How does a small protein settle against a surface where arginines lie beside glutamates, and aromatic rings are scattered among both? A charge that suits one neighbor may repel the next, and a polar group that gives up its water needs a partner in return. That was the problem posed by this site on a bacterial gamma-glutamylcyclotransferase, against which variants of a 66-residue minibinder were ranked. All structures and effects came from computation, not from experiment.

The target sequence was: MPRYFAFGSNMNAERMHERLGWSAKRFAATLPDFRLLFNKQVPSGRWCVANIMPAPGQTVEGIAYTVKHRDLNVLDGYEGVAEGHYERLPVTVFTASGEAFAAIAYSALKTGPEFPPTREYLNHLLTGQPLLSTNYFQWLQQTQVYNETPAKEQHWLSE

The starting binder was: MKYPKGTPEWRAWVREEKEKEKERKLREVLRLQKEHGFKTFDKKIFEKAFDRGYSVDTIFQDLFFQ

This is the structural model for those sequences.
């Protein structure tokens, strides 16, 4: 069964369950010689979401999911692979015990200048805490965030 | 506000305003989906994000980004 390496909002298990329609087995994994950054813009350009780029000597922590081949096709749809937004990137990742595994990550192709994510987006990554090292989690918590301007009054939210 | 808070008329007005805003955000998200070429649309994810009061950009992010 293929492995998918999540470093962004798909570290949130509830989000992955909603996207796949089932709860895939998952475990902590690391991706050496890459760094986490925020350079994939939302449509308005007002903030960015997570990406990875090669960076010798740095390490990305994330979550590996054991998925079905059809699940990678589902994820391709969410990531806009056919439209060139993200691409499948074959990577070698490591378990906490140091075992190497082949996995698929998604790397952004249509990127721009780095900008902070929103608190809401960052919170998806922070749900990875049970499977992230203490130092990596604390580093993520310190990520600068963009404060989105509140929308029009939405009376139904006060219920 | 047209009606005193808590009345049946106020509750009906709130429901109507919610549905209008849902349709507005749905139209915009679908427009952006088409513009950017994303093919998967998950109505359940949209509805959950809308119920949380999320902006169009945050809803789009929940639907289509890693």
């Amino acid at each position: 069964m293929p492995r998918y390496f999540a470093f962004g909002s798909n570290m949130n298990a509830e989000r992955m369950h909603e996207r796949l329609g089932w709860s895939a087995k998952r475990f902590a994994a690391t991706l050496p010689d890459f760094r986490l950054l925020f350079n994939k813009q939302v449509p308005s350009g007002r903030w960015c979401v997570a990406n990875i780029m090669p960076a010798p000597g740095q390490t990305v922590e994330g979550i590996a999911y054991t998925v079905k081949h059809r699940d990678l096709n589902v994820l391709d749809g969410y990531e806009g692979v056919a439209e060139g937004h993200y691409e499948r990137l074959p990577v070698t990742v490591f378990t906490a015990s140091g075992e190497a595994f082949a996995a698929i990550a998604y790397s952004a192709l249509k990127t721009g200048p780095e900008f902070p994510p929103t608190r809401e987006y960052l919170n998806h990554l922070l749900t990875g805490q049970p499977l992230l090292s203490t130092n990596y989690f604390q580093w993520l918590q310190q990520t600068q965030v963009y404060n989105e301007t509140p929308a029009k009054e939405q009376h139904w939210l006060s219920e | 506000m047209k009606y005193p808070k808590g009345t049946p008329e106020w509750r009906a007005w709130v429901r109507e305003e919610k549905e209008k805003e849902k349709e507005r955000k749905l139209r915009e998200v679908l427009r952006l989906q088409k513009e950017h070429g994303f093919k998967t649309f998950d109505k359940k994810i949209f509805e959950k994000a809308f119920d949380r009061g999320y902006s169009v950009d945050t809803i789009f992010q929940d639907l289509f980004f890693q």

Each trial made one replacement in the working design, meaning the best binder up to that point, and was judged against it.

The first trial put lysine in place of Gln61, in the binder's third helix. The glutamine hydrogen-bonded to the target's Trp47 and Glu120, lay against Val49 and Tyr121, and reached Arg15 through its backbone. For the lysine variant, the interface was predicted to be far weaker. No reliable pose emerged, so we could only suspect that a positive charge was unwelcome so near the target's Arg15.

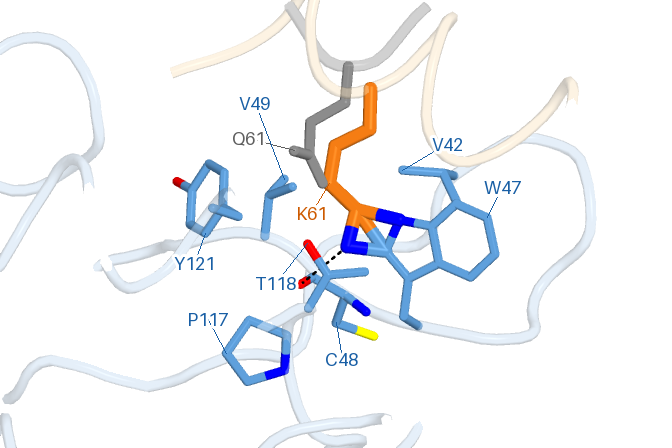
Lysine (orange) in place of binder Gln61 (gray), with target residues including Trp47, Val49 and Tyr121 in blue. In every panel, a dashed line is a polar contact in that particular model; a bond that most other predictions lack is treated as absent in the text.

Next came asparagine in place of Asp42, a binder loop residue that touched and hydrogen-bonded to the target's Tyr78. Predicted affinity improved, and Asn42 entered the working design. It kept those contacts and added a hydrogen bond to the backbone of the target's Glu18. The likely reason was that an amide can donate a hydrogen bond, which a charged carboxylate cannot.

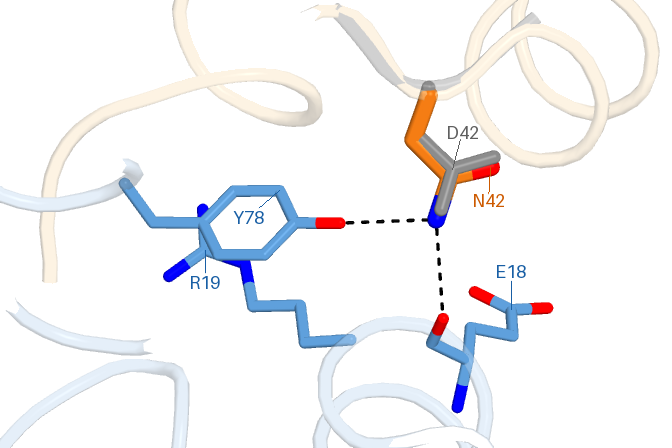
Asparagine in place of binder Asp42, with target Glu18, Arg19 and Tyr78.

In the binder's second helix, leucine went in place of Arg52, which only grazed the target's Leu157. Here, modelled binding went down. Leucine found no lasting partner, and the binder's Phe65 lost its contacts with target Tyr78 and Tyr86. Perhaps the arginine's charge had been useful near the target's Glu14.

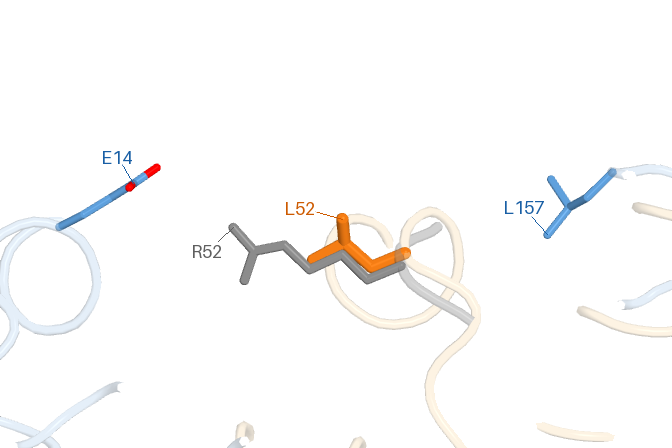
Leucine in place of binder Arg52, with target Glu14 and Leu157.

The following trial put tyrosine in place of Phe64, in the binder's tail, where the backbone hydrogen-bonded to the target's Arg19. This variant was expected to bind more strongly than the working design, and Tyr64 was carried forward. Its own contact was unchanged, while binder His36 shifted from target Pro43 to His85 and binder Asp57 regained a bond to the backbone of target Ser44. The new hydroxyl had no evident target partner, so the local contacts did not explain the gain.

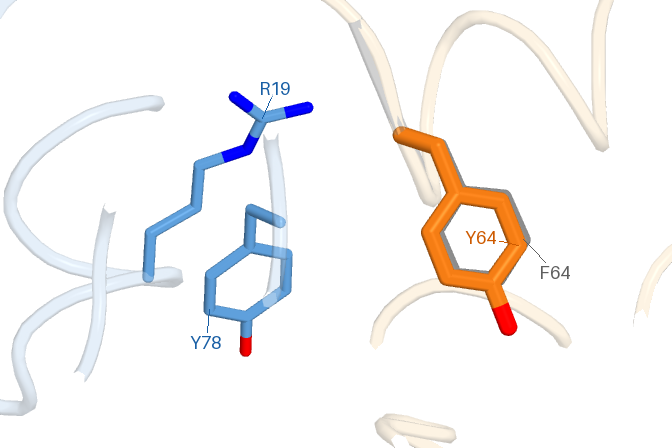
Tyrosine in place of binder Phe64, with target Arg19 and Tyr78.

Then came phenylalanine in place of the binder's Gln61, whose side chain still bonded to the target's Trp47 and rested on Val49 and Tyr121. For this variant, the computed interface bound far worse. The ring touched all of these, along with target Ser9 and Arg15, but could not make the hydrogen bond to Trp47. A rigid, bulky group probably crowded this partly polar pocket, despite the extra contact.

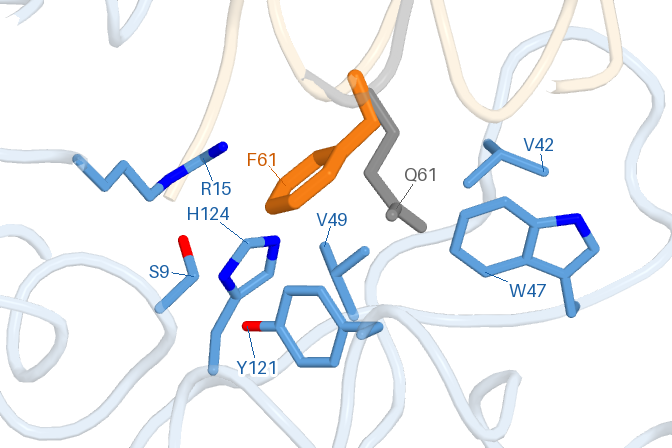
Phenylalanine in place of binder Gln61, with target Ser9, Arg15, Trp47, Val49 and Tyr121.

In the loop after the binder's first helix, tryptophan went in place of Thr40, which lightly brushed the target's Gly77 and Tyr78. Predicted affinity was essentially unchanged, so threonine stayed. The indole lay against both residues and bonded to the Gly77 backbone. Losses elsewhere, including the bond from binder Thr58 to target Glu148, may have cancelled the benefit.

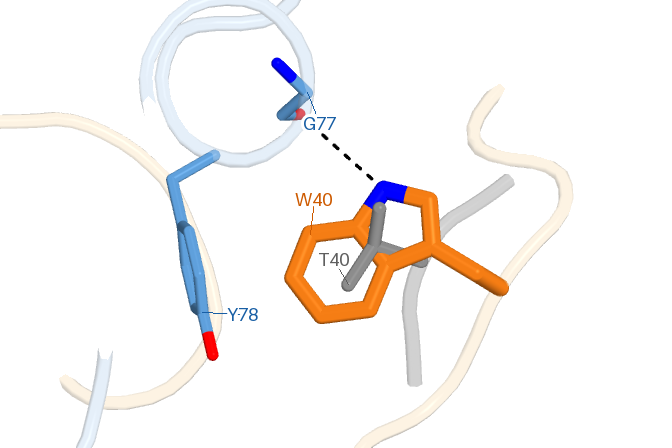
Tryptophan in place of binder Thr40, with target Gly77 and Tyr78.

What about isoleucine in place of the binder's Asn42, which bonded to the target's Tyr78 and the backbone of Glu18? Modelled binding fell sharply, and the variant could not be placed on the target with confidence. Isoleucine's side chain cannot hydrogen-bond, whereas both aspartate and asparagine had done so, which suggested that this position needed a polar group.

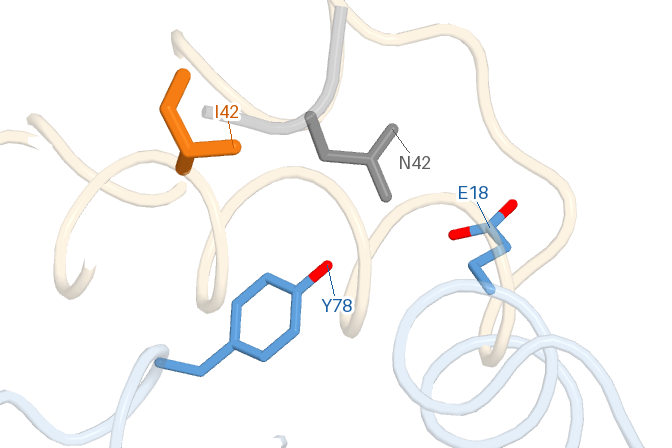
Isoleucine in place of binder Asn42, laid onto the earlier design's pose, with target Glu18 and Tyr78.

At the binder's C-terminus, tryptophan went in place of Gln66. The glutamine bonded to the target's Tyr4 and the Tyr106 backbone, touched Phe7 and Tyr86, and held Glu79 and Tyr121 through its own backbone. The variant was predicted to bind less strongly than the working design. Tryptophan pressed against target Tyr4, Asn10, Glu79 and Tyr86, but of the hydrogen bonds only that to Tyr121 survived. Apparently, added surface did not repay the lost polar contacts.

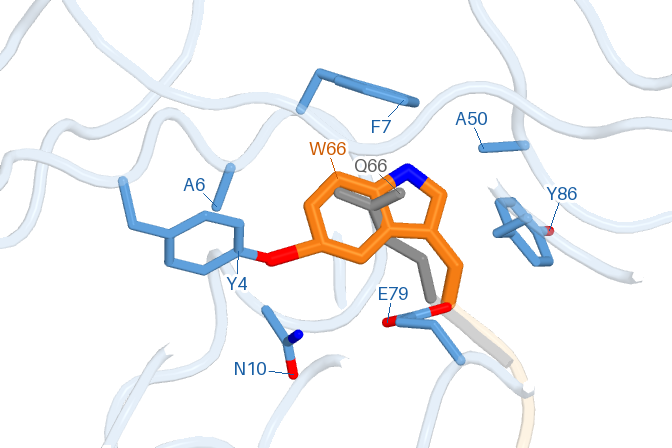
Tryptophan in place of binder Gln66, with target Tyr4, Phe7, Asn10, Glu79 and Tyr86.

Glycine in place of the binder's Gln61 removed the side chain that met the target's Trp47, Val49 and Tyr121. For this variant, the modelled interface bound about as well, and glutamine was retained. The backbone bond to target Arg15 persisted, and binder Asp57 picked up a hydrogen bond to target Trp47, possibly compensating. Vacating this pocket seemed to cost less than overfilling it.

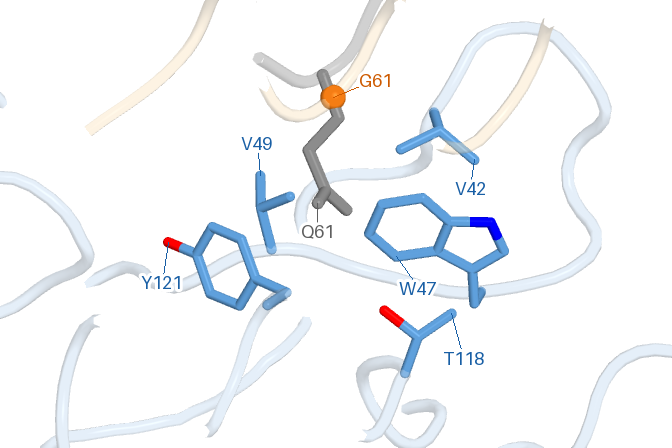
Glycine in place of binder Gln61, with target Trp47, Val49 and Tyr121.

Serine then went in place of Gly37, a binder loop residue in faint contact with the target's Glu83. Computed affinity was reduced. Serine lay more firmly against Glu83, while binder Asp57 lost its bond to the backbone of target Ser44. The contacts offered no clear cause, though the loop may have relied on backbone angles that glycine adopts most easily.

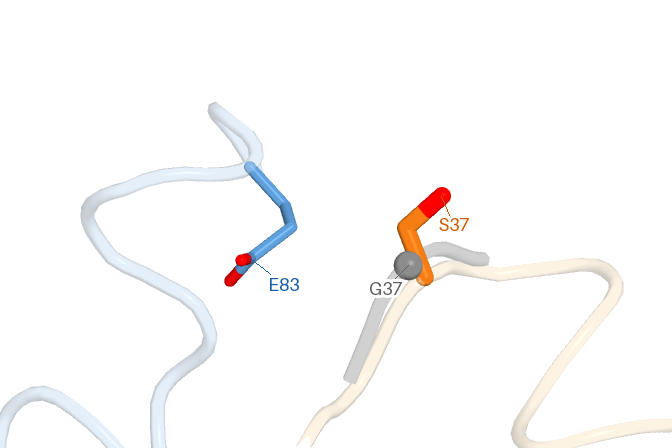
Serine in place of binder Gly37, with target Glu83.

Glutamate in place of the binder's Gln61 set a charged group of similar shape among the target's Trp47, Val49 and Tyr121. Predicted binding went down. The residue kept glutamine's contacts, although binder Leu32 came away from target Pro43. That pointed to the charge, since a carboxylate is costly to shield from water, and the target's Glu120 was nearby.

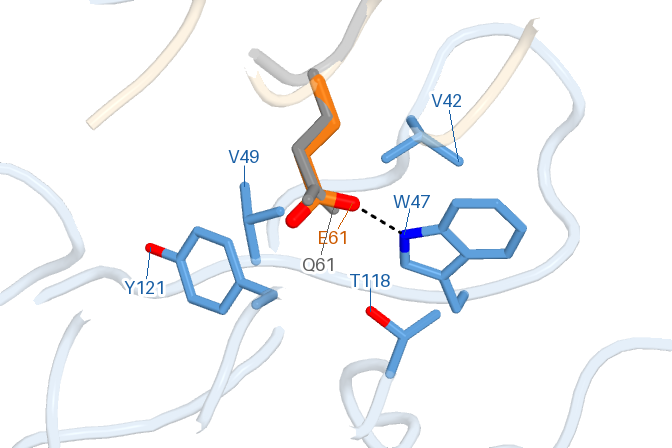
Glutamate in place of binder Gln61, with target Val42, Trp47, Val49 and Tyr121.

Another replacement in the binder's third helix put isoleucine in place of Thr58, a hydrogen-bond partner of the target's Glu148. The variant was expected to bind about as strongly as the working design, and was not kept. Isoleucine traded that bond for contact with target Trp47 and Glu120, while binder Trp13 and Val14 left target His155. Gains and losses appeared to balance.

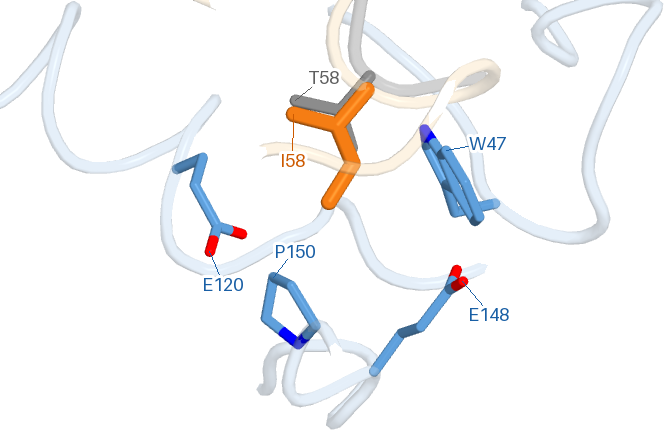
Isoleucine in place of binder Thr58, with target Trp47, Glu120 and Glu148.

Back in the binder's tail, serine went in place of Phe65, which leaned on the target's Lys40, Val49 and Tyr86 while its backbone bonded to Arg15, Arg19 and Tyr78. For the serine variant, the predicted interface was weaker. Backbone bonds to the arginines remained and one to target Ser9 appeared, but the Lys40, Tyr78 and Tyr86 contacts vanished. Serine was probably too small to stand in for the ring.

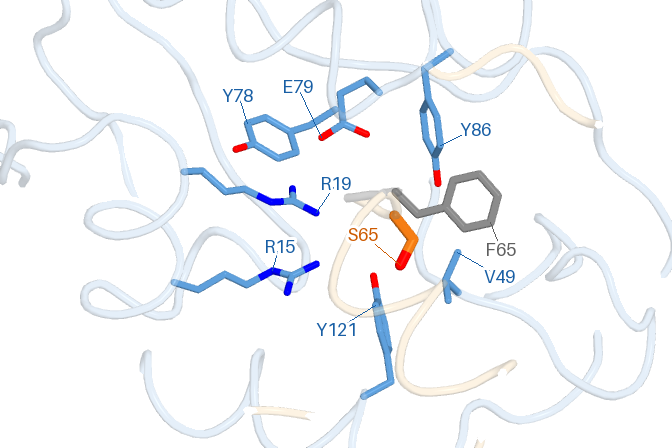
Serine in place of binder Phe65, with target Arg15, Arg19, Val49, Tyr78 and Tyr86.

Next was serine in place of Asp62, in the binder's third helix. The aspartate formed a salt bridge with the target's Arg15 and backbone bonds to Arg15 and Arg19. Modelled affinity improved, and Ser62 joined the working design. Serine hydrogen-bonded to Arg15 and kept the backbone bond to Arg19, while the side chain of binder Gln61 switched its bonding from target Trp47 to Ser9 and Arg15. A small, neutral residue may have let this network settle more comfortably, outweighing the salt bridge.

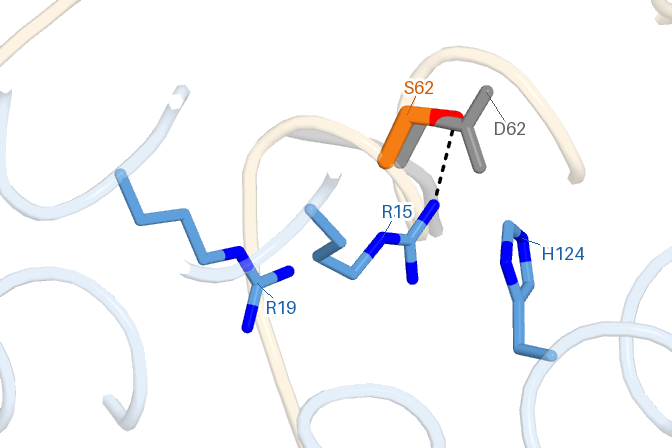
Serine in place of binder Asp62, with target Arg15, Arg19 and His124.

Tyrosine was then tried in place of the binder's Gln61, which now bonded to the target's Ser9 and Arg15 and nestled against Trp47, Val49 and Tyr121. Computed binding dropped. Tyrosine kept that packing and hydrogen-bonded to target His124, but glutamine's side-chain bonds were gone, as was the bond from binder Ser62 to target Arg15. As with phenylalanine, a large ring seemed to disturb the pocket.

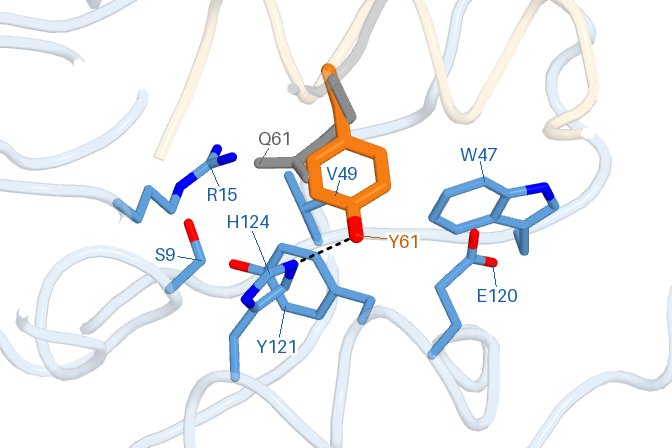
Tyrosine in place of binder Gln61, with target Ser9, Arg15, Trp47, Tyr121 and His124.

In the binder's second helix, asparagine went in place of Lys48, which formed salt bridges with the target's Glu14 and Glu18. The variant was predicted to bind about as strongly as the working design, so lysine stayed. Asparagine hydrogen-bonded to Glu18, which perhaps sufficed, since salt bridges open to water often contribute little.

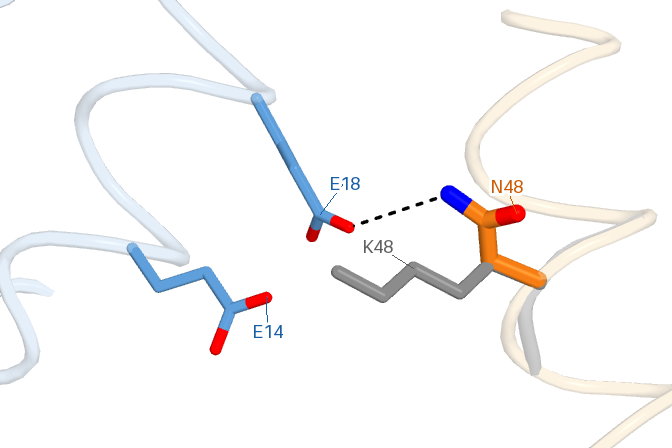
Asparagine in place of binder Lys48, with target Glu14 and Glu18.

The best design overall thus carried Asn42, Ser62 and Tyr64, and was predicted to bind far better than the start, with a confidently modelled interface. Its sequence was: MKYPKGTPEWRAWVREEKEKEKERKLREVLRLQKEHGFKTFNKKIFEKAFDRGYSVDTIFQSLYFQ

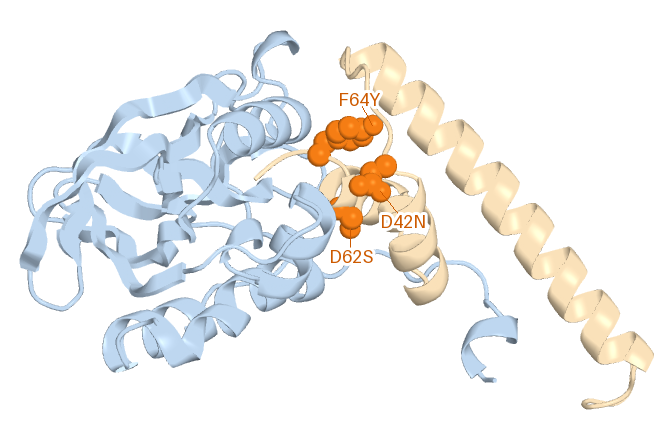
The whole final complex, with the target pale blue, the binder pale orange and the side chains that differ from the start as orange spheres.

So what did this target want? The predictions favored a binder whose third helix and tail offered backbone groups and neutral polar side chains to the target's Arg15 and Arg19. On the binder, that meant glutamine at 61, though glycine was tolerated, and serine over aspartate at 62. It also meant tyrosine at 64, for unclear reasons, an aromatic ring at 65 against target Lys40 and Tyr86, and an amide at 66 bonding to target Tyr4. Farther back, the predictions favored binder Asn42 beside target Tyr78, binder Gly37 in the loop, and binder Arg52, which ended in a salt bridge with target Glu14. Binder positions 40, 48 and 58 each tolerated the one replacement tried. The things to avoid were a charge or a large ring at 61, a small residue at 65, and hydrophobic side chains at 42, 52 or 66.